# Design review: a minibinder against a threonine efflux protein

The target was a protein from Pseudomonadota annotated as a threonine efflux protein, or possibly one domain of it. Its site was a largely helical, hydrophobic surface bordered by loops and charged residues.

Target sequence: MISADKPIRTPQVRPFNSALEYGFRTLFILNAAGGHAMDLQRLVSYDYLLVHSGDVDDGPASLHPAMPHRGTELLVKRNVIHAGLTQMLAKELIQIVFAPQGFLYRATDMTAAFIKLLKSAYAHELGARANWIVDRFGRYTDQELEAFMAQNVGRWGTEFDRLTAVDLLEL

Starting binder, 84 residues: MTVEELEEEGEELVEAFEEAEDDEERQEVVEKIEELMLDAIDMVLELISKIRAEGPLKALLDALSRAYKTLDRLFQVTEGAFFN

Predicted structure:
């Protein structure tokens, strides 16, 4: 709880998206994947690519401004995406698939029906990038995608190395 | 809640967002918008289910169109807040 006298979060001028908005974006990713399941780490990588696609040499223009991921906030971003997935799970807009290595997530039959209703320019652009991601990276193994993220996006690759290290601490 | 109530509350929150004087006030409005978005998602999903069960009755299609347009507008506003 924040103290009644002063909020703690005053220094952040432009906070990143809330759990709900991360959850919304994952619906576009999972819908584009056509029912293929993926784990949380792949969704974290795909969410980065979804809004920062311009970092990839052949990618479409980015939807979000270039804001370098800070290493000390890596766990917070993963946790917020996980919270967003939990909200979408509760609404049956996504489902869990249990695998030996942990939880995988995939679309439900409601996901496509729901996404097709969103007509704003931003929703359209998210859908286009989600389709590009699946086409470009869908055949990558988890290890190939991780290596790509670490090696090939220049200035933000070091931050993804720290993201990968934090993921190894997950239970 | 009704579709009319969703639309009215949505308009009030968008106006409050636009009138916010600083990022802290704007963030507080965003939190309220997100609570409304959760209600809107439930309404949209319920209407989709009714249309599947009862067929595409005009009243259901009109309600669905209004609900998802409100939801889509709220979604776009909250994403835009974090770019500016």
């Amino acid at each position: 709880m924040i103290s009644a006298d002063k909020p703690i979060r005053t220094p952040q001028v432009r906070p990143f998206n809330s759990a709900l908005e991360y959850g919304f974006r994952t619906l576009f990713i999972l819908n584009a994947a056509g029912g293929h399941a993926m784990d949380l780490q792949r969704l974290v990588s795909y969410d980065y690519l979804l809004v920062h696609s311009g970092d990839v040499d052949d990618g479409p223009a980015s939807l979000h401004p270039a804001m370098p991921h800070r290493g000390t906030e890596l766990l917070v971003k993963r946790n917020v995406i996980h919270a967003g997935l939990t909200q979408m799970l509760a609404k049956e807009l996504i489902q869990i698939v249990f695998a030996p290595q942990g939880f995988l997530y995939r679309a439900t039959d409601m996901t496509a029906a729901f996404i097709k209703l969103l007509k704003s320019a931003y929703a359209h652009e998210l859908g286009a990038r989600a389709n590009w991601i699946v086409d470009r990276f869908g055949r990558y193994t988890d290890q190939e995608l991780e290596a790509f993220m670490a090696q090939n996006v220049g200035r933000w690759g070091t931050e993804f190395d720290r993201l990968t290290a934090v993921d190894l601490l997950e239970l | 809640m009704t579709v009319e109530e969703l639309e009215e509350e949505g308009e009030e929150l968008v106006e409050a967002f636009e009138e916010a004087e600083d990022d802290e006030e704007r963030q507080e409005v965003v939190e309220k918008i997100e609570e409304l978005m959760l209600d809107a998602i439930d309404m949209v999903l319920e209407l989709i289910s009714k249309i599947r069960a009862e067929g595409p009755l005009k009243a259901l299609l009109d309600a669905l169109s209004r609900a998802y347009k409100t939801l889509d507008r709220l979604f776009q506003v909250t994403e835009g807040a974090f770019f500016n």

The binder's second helix lay across target Leu20, Lys91, Met110 and Phe114, while its third ran past target Leu117 to Tyr122. All structures and outcomes here were computed rather than measured, and real binding may differ. Each mutant was made from the best design so far, called the template, and compared with it.

## 1. Glu34→Asp

With Glu34→Asp, predicted affinity was higher than the starting template's. Both versions of this second-helix residue hydrogen-bonded to target Ser18, touched Leu20 and sat near the like-charged Glu21. A shorter side chain may have eased repulsion, but the unchanged contacts did not explain the gain. The swap was kept.

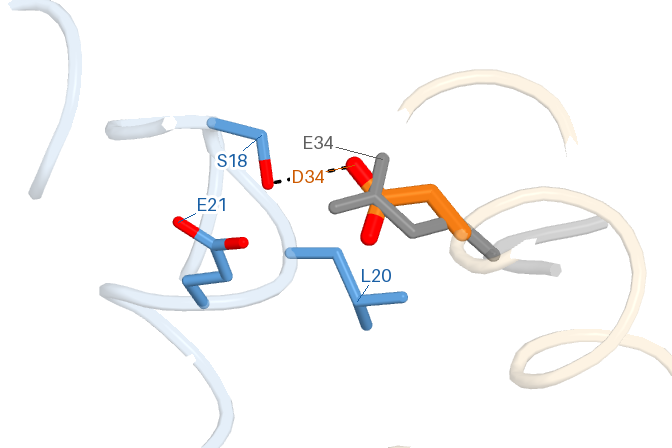
Glu34→Asp beside target Ser18, Leu20 and Glu21, with the old side chain gray, the new one orange and target residues blue. Each close-up shows one of several predicted models, with close polar atoms joined by dashes; the description keeps to bonds found in a majority of the models.

## 2. Leu71→Phe and Gln76→His

Modelled engagement with the target faded with Leu71→Phe and Gln76→His. On the third helix, Phe71 kept leucine's contacts with target Phe24 and Phe114 and added Leu118. Binder His76 lost glutamine's hydrogen bond to target Ser120 and its contact with Tyr122. The binder also shifted, perhaps to accommodate the ring at 71, though either swap could have caused the loss. Neither was kept.

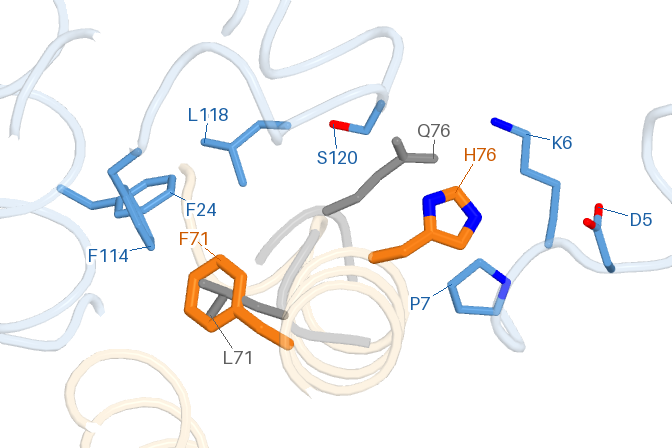
Leu71→Phe and Gln76→His with target Phe24, Phe114, Leu118 and Ser120.

## 3. Phe82→Pro and Phe83→Tyr

Following Phe82→Pro and Phe83→Tyr, the mutant was expected to bind about as tightly as the template. At the end of the third helix, position 82 let go of target Pro65. Position 83 gave up target Ala121, Tyr122 and Glu125 and only grazed Leu63. These terminal contacts therefore seemed to contribute little. The template stayed.

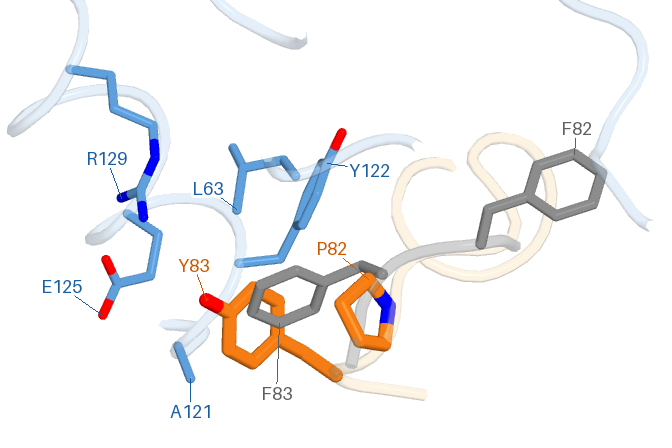
Phe82→Pro and Phe83→Tyr near target Leu63, Tyr122 and Glu125, with the old binder overlaid on the new pose.

## 4. Asp23→Tyr, Ile41→Gln and Gly80→Lys

Predicted affinity decreased sharply with Asp23→Tyr, Ile41→Gln and Gly80→Lys, and the mutant could not be placed reliably on the target. Binder Asp23 and Gly80 had been peripheral, whereas Ile41, on the second helix, had nestled against target Phe24, Lys91 and Phe114. A polar amide in that greasy spot was the likeliest cause, although it was never tested alone. The swaps were dropped.

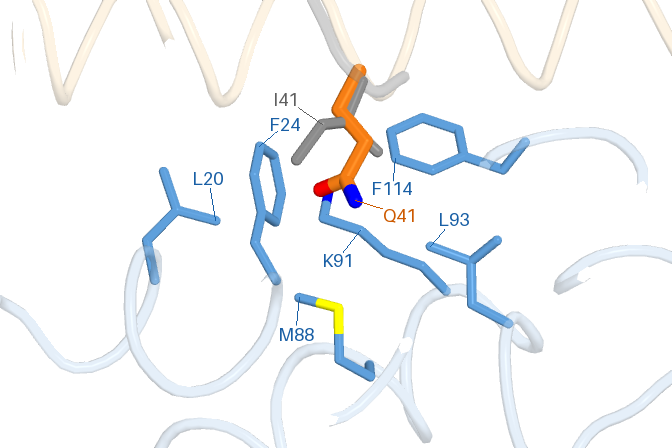
Ile41→Gln among target Leu20, Phe24, Lys91 and Phe114.

## 5. Leu38→Glu, Tyr68→Arg and Phe82→Ala

The computed binding outcome for Leu38→Glu, Tyr68→Arg and Phe82→Ala was a gain over the template. Second-helix Leu38 had rested on target Leu20 and Lys91; glutamate left Leu20 but formed a salt bridge with the lysine. Third-helix Arg68 kept tyrosine's contact with target Leu117 and reached Lys119, while binder Ala82 lost the contact with target Pro65. The new charge pair plausibly helped, but its share could not be separated. This mutant became the template.

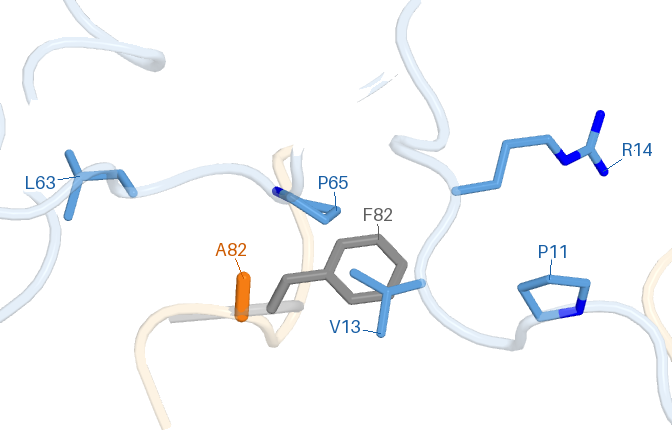
Phe82→Ala near target Val13, Leu63 and Pro65.

## 6. Glu38→Gln and Asp72→Val

The Glu38→Gln, Asp72→Val mutant had lower predicted affinity than the template. Binder Gln38 exchanged the salt bridge for hydrogen bonds to target Gln87 and Lys91. Third-helix Asp72 had hydrogen-bonded to the backbone of target Lys119 and Ser120 and to the serine's side chain. Valine, lacking polar side-chain atoms, merely touched target Leu118, and the binder moved. Either polar loss could have mattered, and both swaps were discarded.

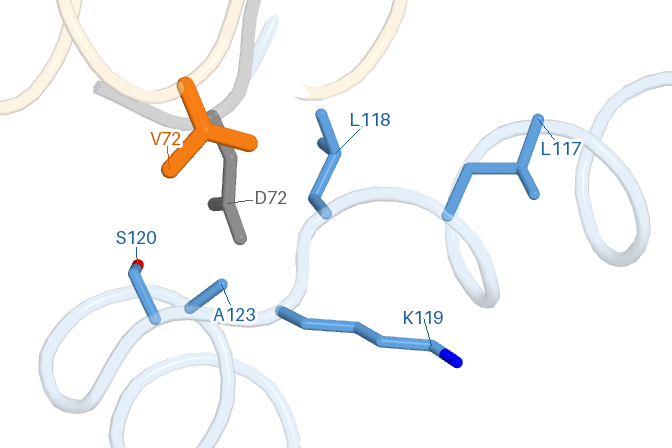
Asp72→Val beside target Leu118, Lys119 and Ser120.

## 7. Glu38→Asp, Ile41→Phe and Ile48→Tyr

With Glu38→Asp, Ile41→Phe and Ile48→Tyr, predicted engagement faded greatly. Binder Asp38 still paired with target Lys91, Phe41 added target Met88 and Leu93, and Tyr48 lost target Leu117. Along the same helix, binder Leu45 left target Met110, and binder Arg52 lost its salt bridge to target Asp109. The larger rings may have kept the helix from seating closely. The template was retained.

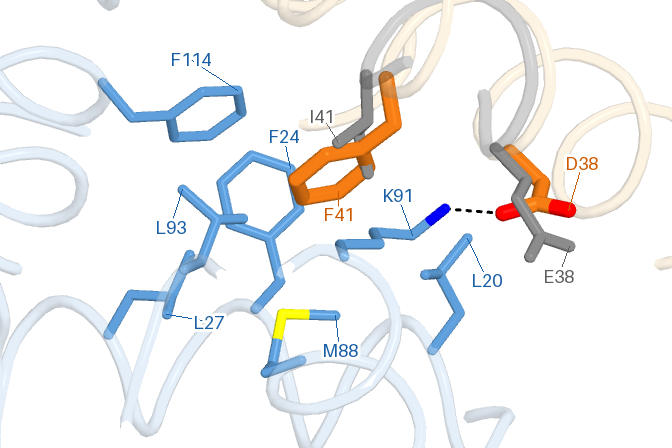
Ile41→Phe and Glu38→Asp with target Phe24, Met88, Lys91 and Phe114.

## 8. Asp42→Glu

After Asp42→Glu, the binder was predicted to hold the target less tightly. Both acids at this second-helix position formed a salt bridge with target Lys91, so the contacts offered no explanation. Glutamate's longer, more flexible chain may have cost more to fix in place. Asp42 stayed.

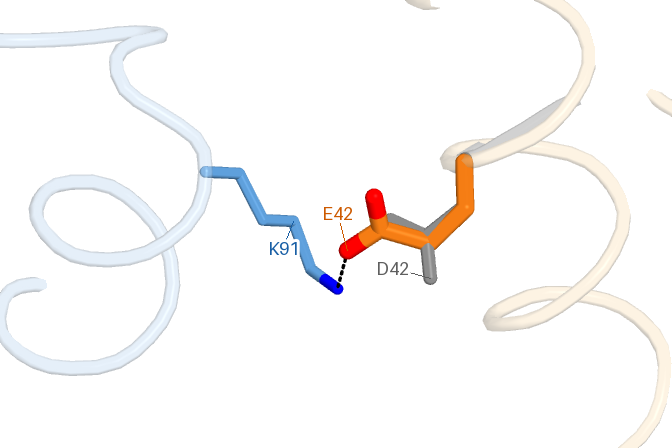
Asp42→Glu opposite target Lys91.

## 9. Leu45→Val

The Leu45→Val mutant's computed affinity was maintained. The smaller side chain still reached target Leu93, Met110 and Phe114 from the second helix, suggesting that either aliphatic residue could cover this patch. The template kept leucine.

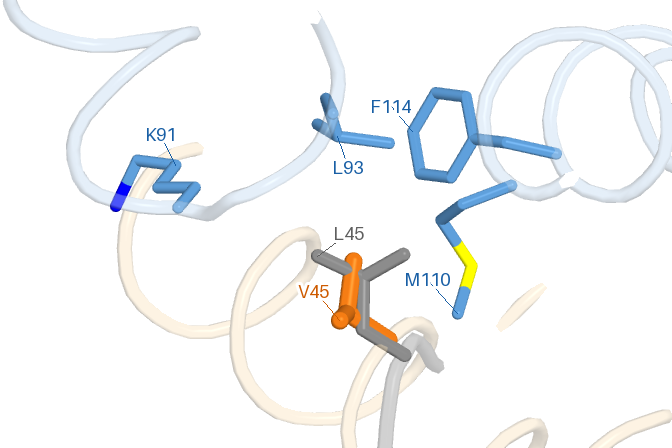
Leu45→Val against target Leu93, Met110 and Phe114.

## 10. Ser49→Lys and Glu79→Tyr

Against the template, Ser49→Lys with Glu79→Tyr was a predicted gain in binding. Second-helix Ser49 had only brushed target Met110; lysine lay against it and formed a salt bridge with Glu92. Third-helix Tyr79 gave up glutamate's salt bridge to target Arg25 and hydrogen bonds to His64 and Tyr122, settling instead on Glu21 and Phe24. The added charge pair, the aromatic packing or both may have outweighed those losses. Both swaps were carried forward.

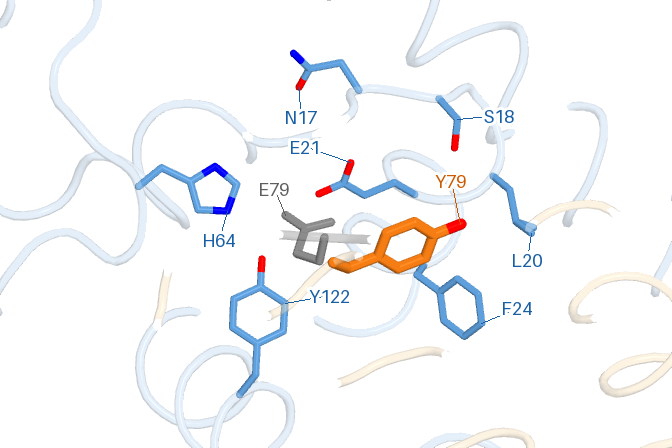
Glu79→Tyr among target Glu21, Phe24, His64 and Tyr122.

## 11. Lys49→Arg and Gln76→Thr

For Lys49→Arg with Gln76→Thr, modelled affinity was similar to the template's. Arginine preserved the salt bridge to target Glu92, and threonine still hydrogen-bonded to target Ser120, though no longer to the Tyr122 backbone. Conserving the charge and a polar partner probably limited the effect. Neither swap was adopted.

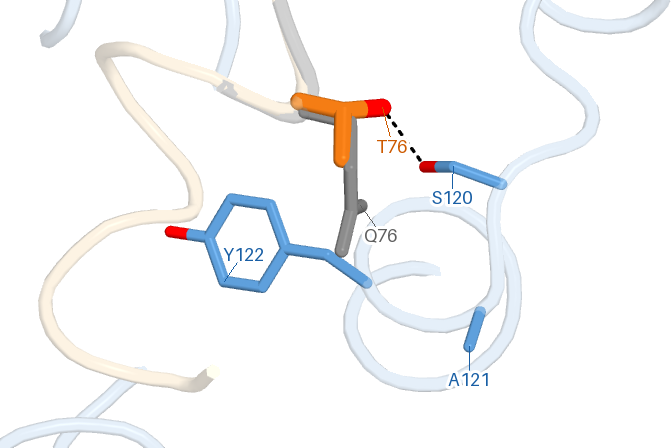
Gln76→Thr beside target Ser120, Ala121 and Tyr122.

## 12. Asp72→Met, Phe75→Tyr and Phe83→Asn

Expected engagement fell steeply with Asp72→Met, Phe75→Tyr and Phe83→Asn, all on the third helix. Methionine, like valine earlier, forfeited the hydrogen bonds to target Lys119 and Ser120. Binder Tyr75 kept target Phe24 and Tyr122 but lost Phe28, Ala123 and Leu126, perhaps because its hydroxyl suited that nonpolar pocket poorly. Binder Asn83 traded its packing for a hydrogen bond to the backbone of target Leu63. Since position 83 had tolerated change, the other swaps were the stronger suspects. None was kept.

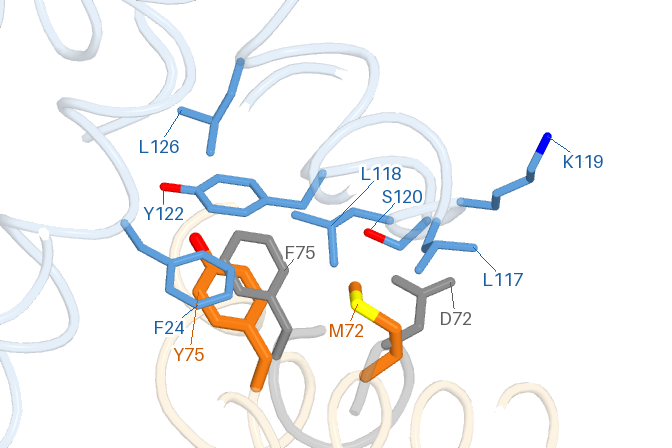
Phe75→Tyr and Asp72→Met with target Phe24, Lys119, Ser120, Tyr122 and Leu126.

## 13. Arg26→Lys, Asp42→Phe and Phe75→Trp

Following Arg26→Lys, Asp42→Phe and Phe75→Trp, the mutant was predicted to bind less tightly. Binder position 26, early in the second helix, remained marginal, while Phe42 abandoned the salt bridge to target Lys91 and found no lasting partner. Binder Trp75 gained target Glu21 but lost Phe28 and Ala123, and binder Tyr79 came off target Phe24. The missing charge or the larger ring could have been responsible. The template stood.

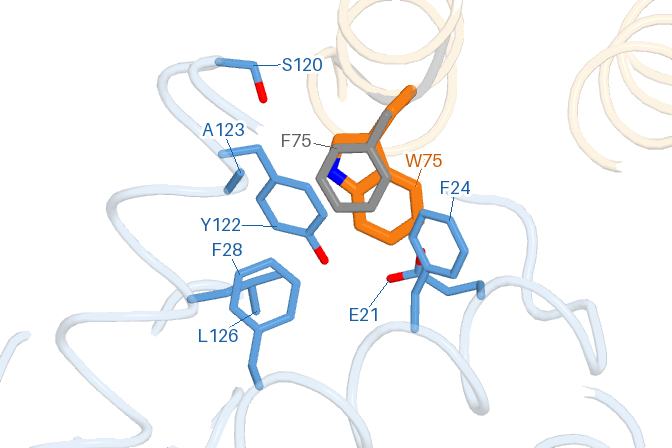
Phe75→Trp among target Glu21, Phe24, Phe28, Tyr122 and Leu126.

## 14. Phe83→Lys

Predicted affinity was maintained with Phe83→Lys. Phenylalanine had touched target Leu63, Ala121, Tyr122 and Glu125; lysine stayed against Tyr122 and formed a salt bridge with Glu125. That pairing may have offset the lost packing, or this end of the binder may simply have mattered little. Phe83 remained.

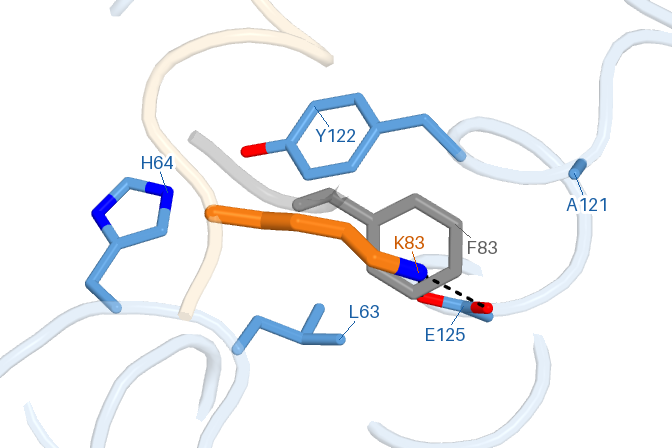
Phe83→Lys near target Leu63, Tyr122 and Glu125.

## 15. Phe17→Pro, Glu38→His and Leu71→Arg

The modelled binding outcome for Phe17→Pro, Glu38→His and Leu71→Arg was a large loss. Binder His38 replaced the salt bridge with hydrogen bonds to target Gln87 and Lys91. Binder Arg71 lost leucine's hold on target Phe114 and Leu118, a surface ill suited to charge, and the binder shifted. Position 17 had no stable target contact before or after, but proline could have disrupted the first helix. Any of the three might have contributed, and all were dropped.

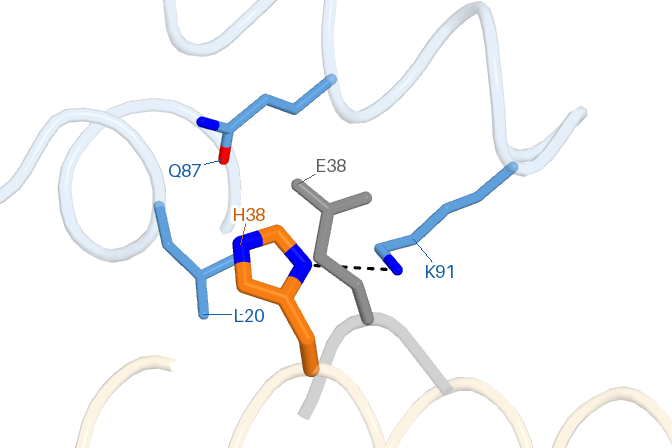
Glu38→His beside target Leu20, Gln87 and Lys91.

## The resulting design and what the target favored

The best design was mutant 10, carrying Glu34→Asp, Leu38→Glu, Ser49→Lys, Tyr68→Arg, Glu79→Tyr and Phe82→Ala. Its predicted binding was far better than the starting binder's, and its interface was modelled with confidence.

Final sequence: MTVEELEEEGEELVEAFEEAEDDEERQEVVEKIDELMEDAIDMVLELIKKIRAEGPLKALLDALSRARKTLDRLFQVTYGAAFN

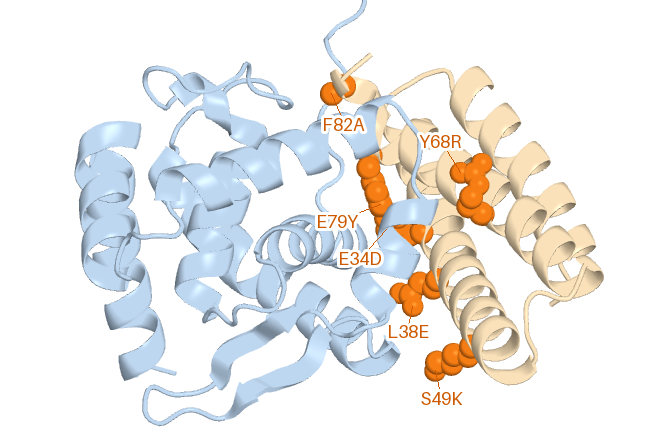
The final complex, with the target pale blue, the binder pale orange and side chains that differ from the start as orange spheres.

The predictions favored a hydrophobic center of binder Ile41, Val44, Leu45, Ile48 and Leu71 over target Phe24, Met110 and Phe114, with binder Phe75 reaching target Phe28 and Leu126. Valine also served at 45, and positions 82 and 83 were permissive.

Around that center, they favored acids at binder 38 and 42 facing target Lys91, lysine or arginine at 49 facing target Glu92, and Asp72 bonding to the target's Lys119–Ser120 loop. Binder Arg52, Arg68, Tyr79 and glutamine or threonine at 76 completed the rim. Among these rim preferences, only aspartate over glutamate at 34 and 42 rested on single swaps.

The changes to avoid, inferred from mutants with several swaps, were polar or bulkier residues at binder 41, 48, 71 and 75, nonpolar residues at 72, loss of the acids facing target Lys91, and proline within the first helix.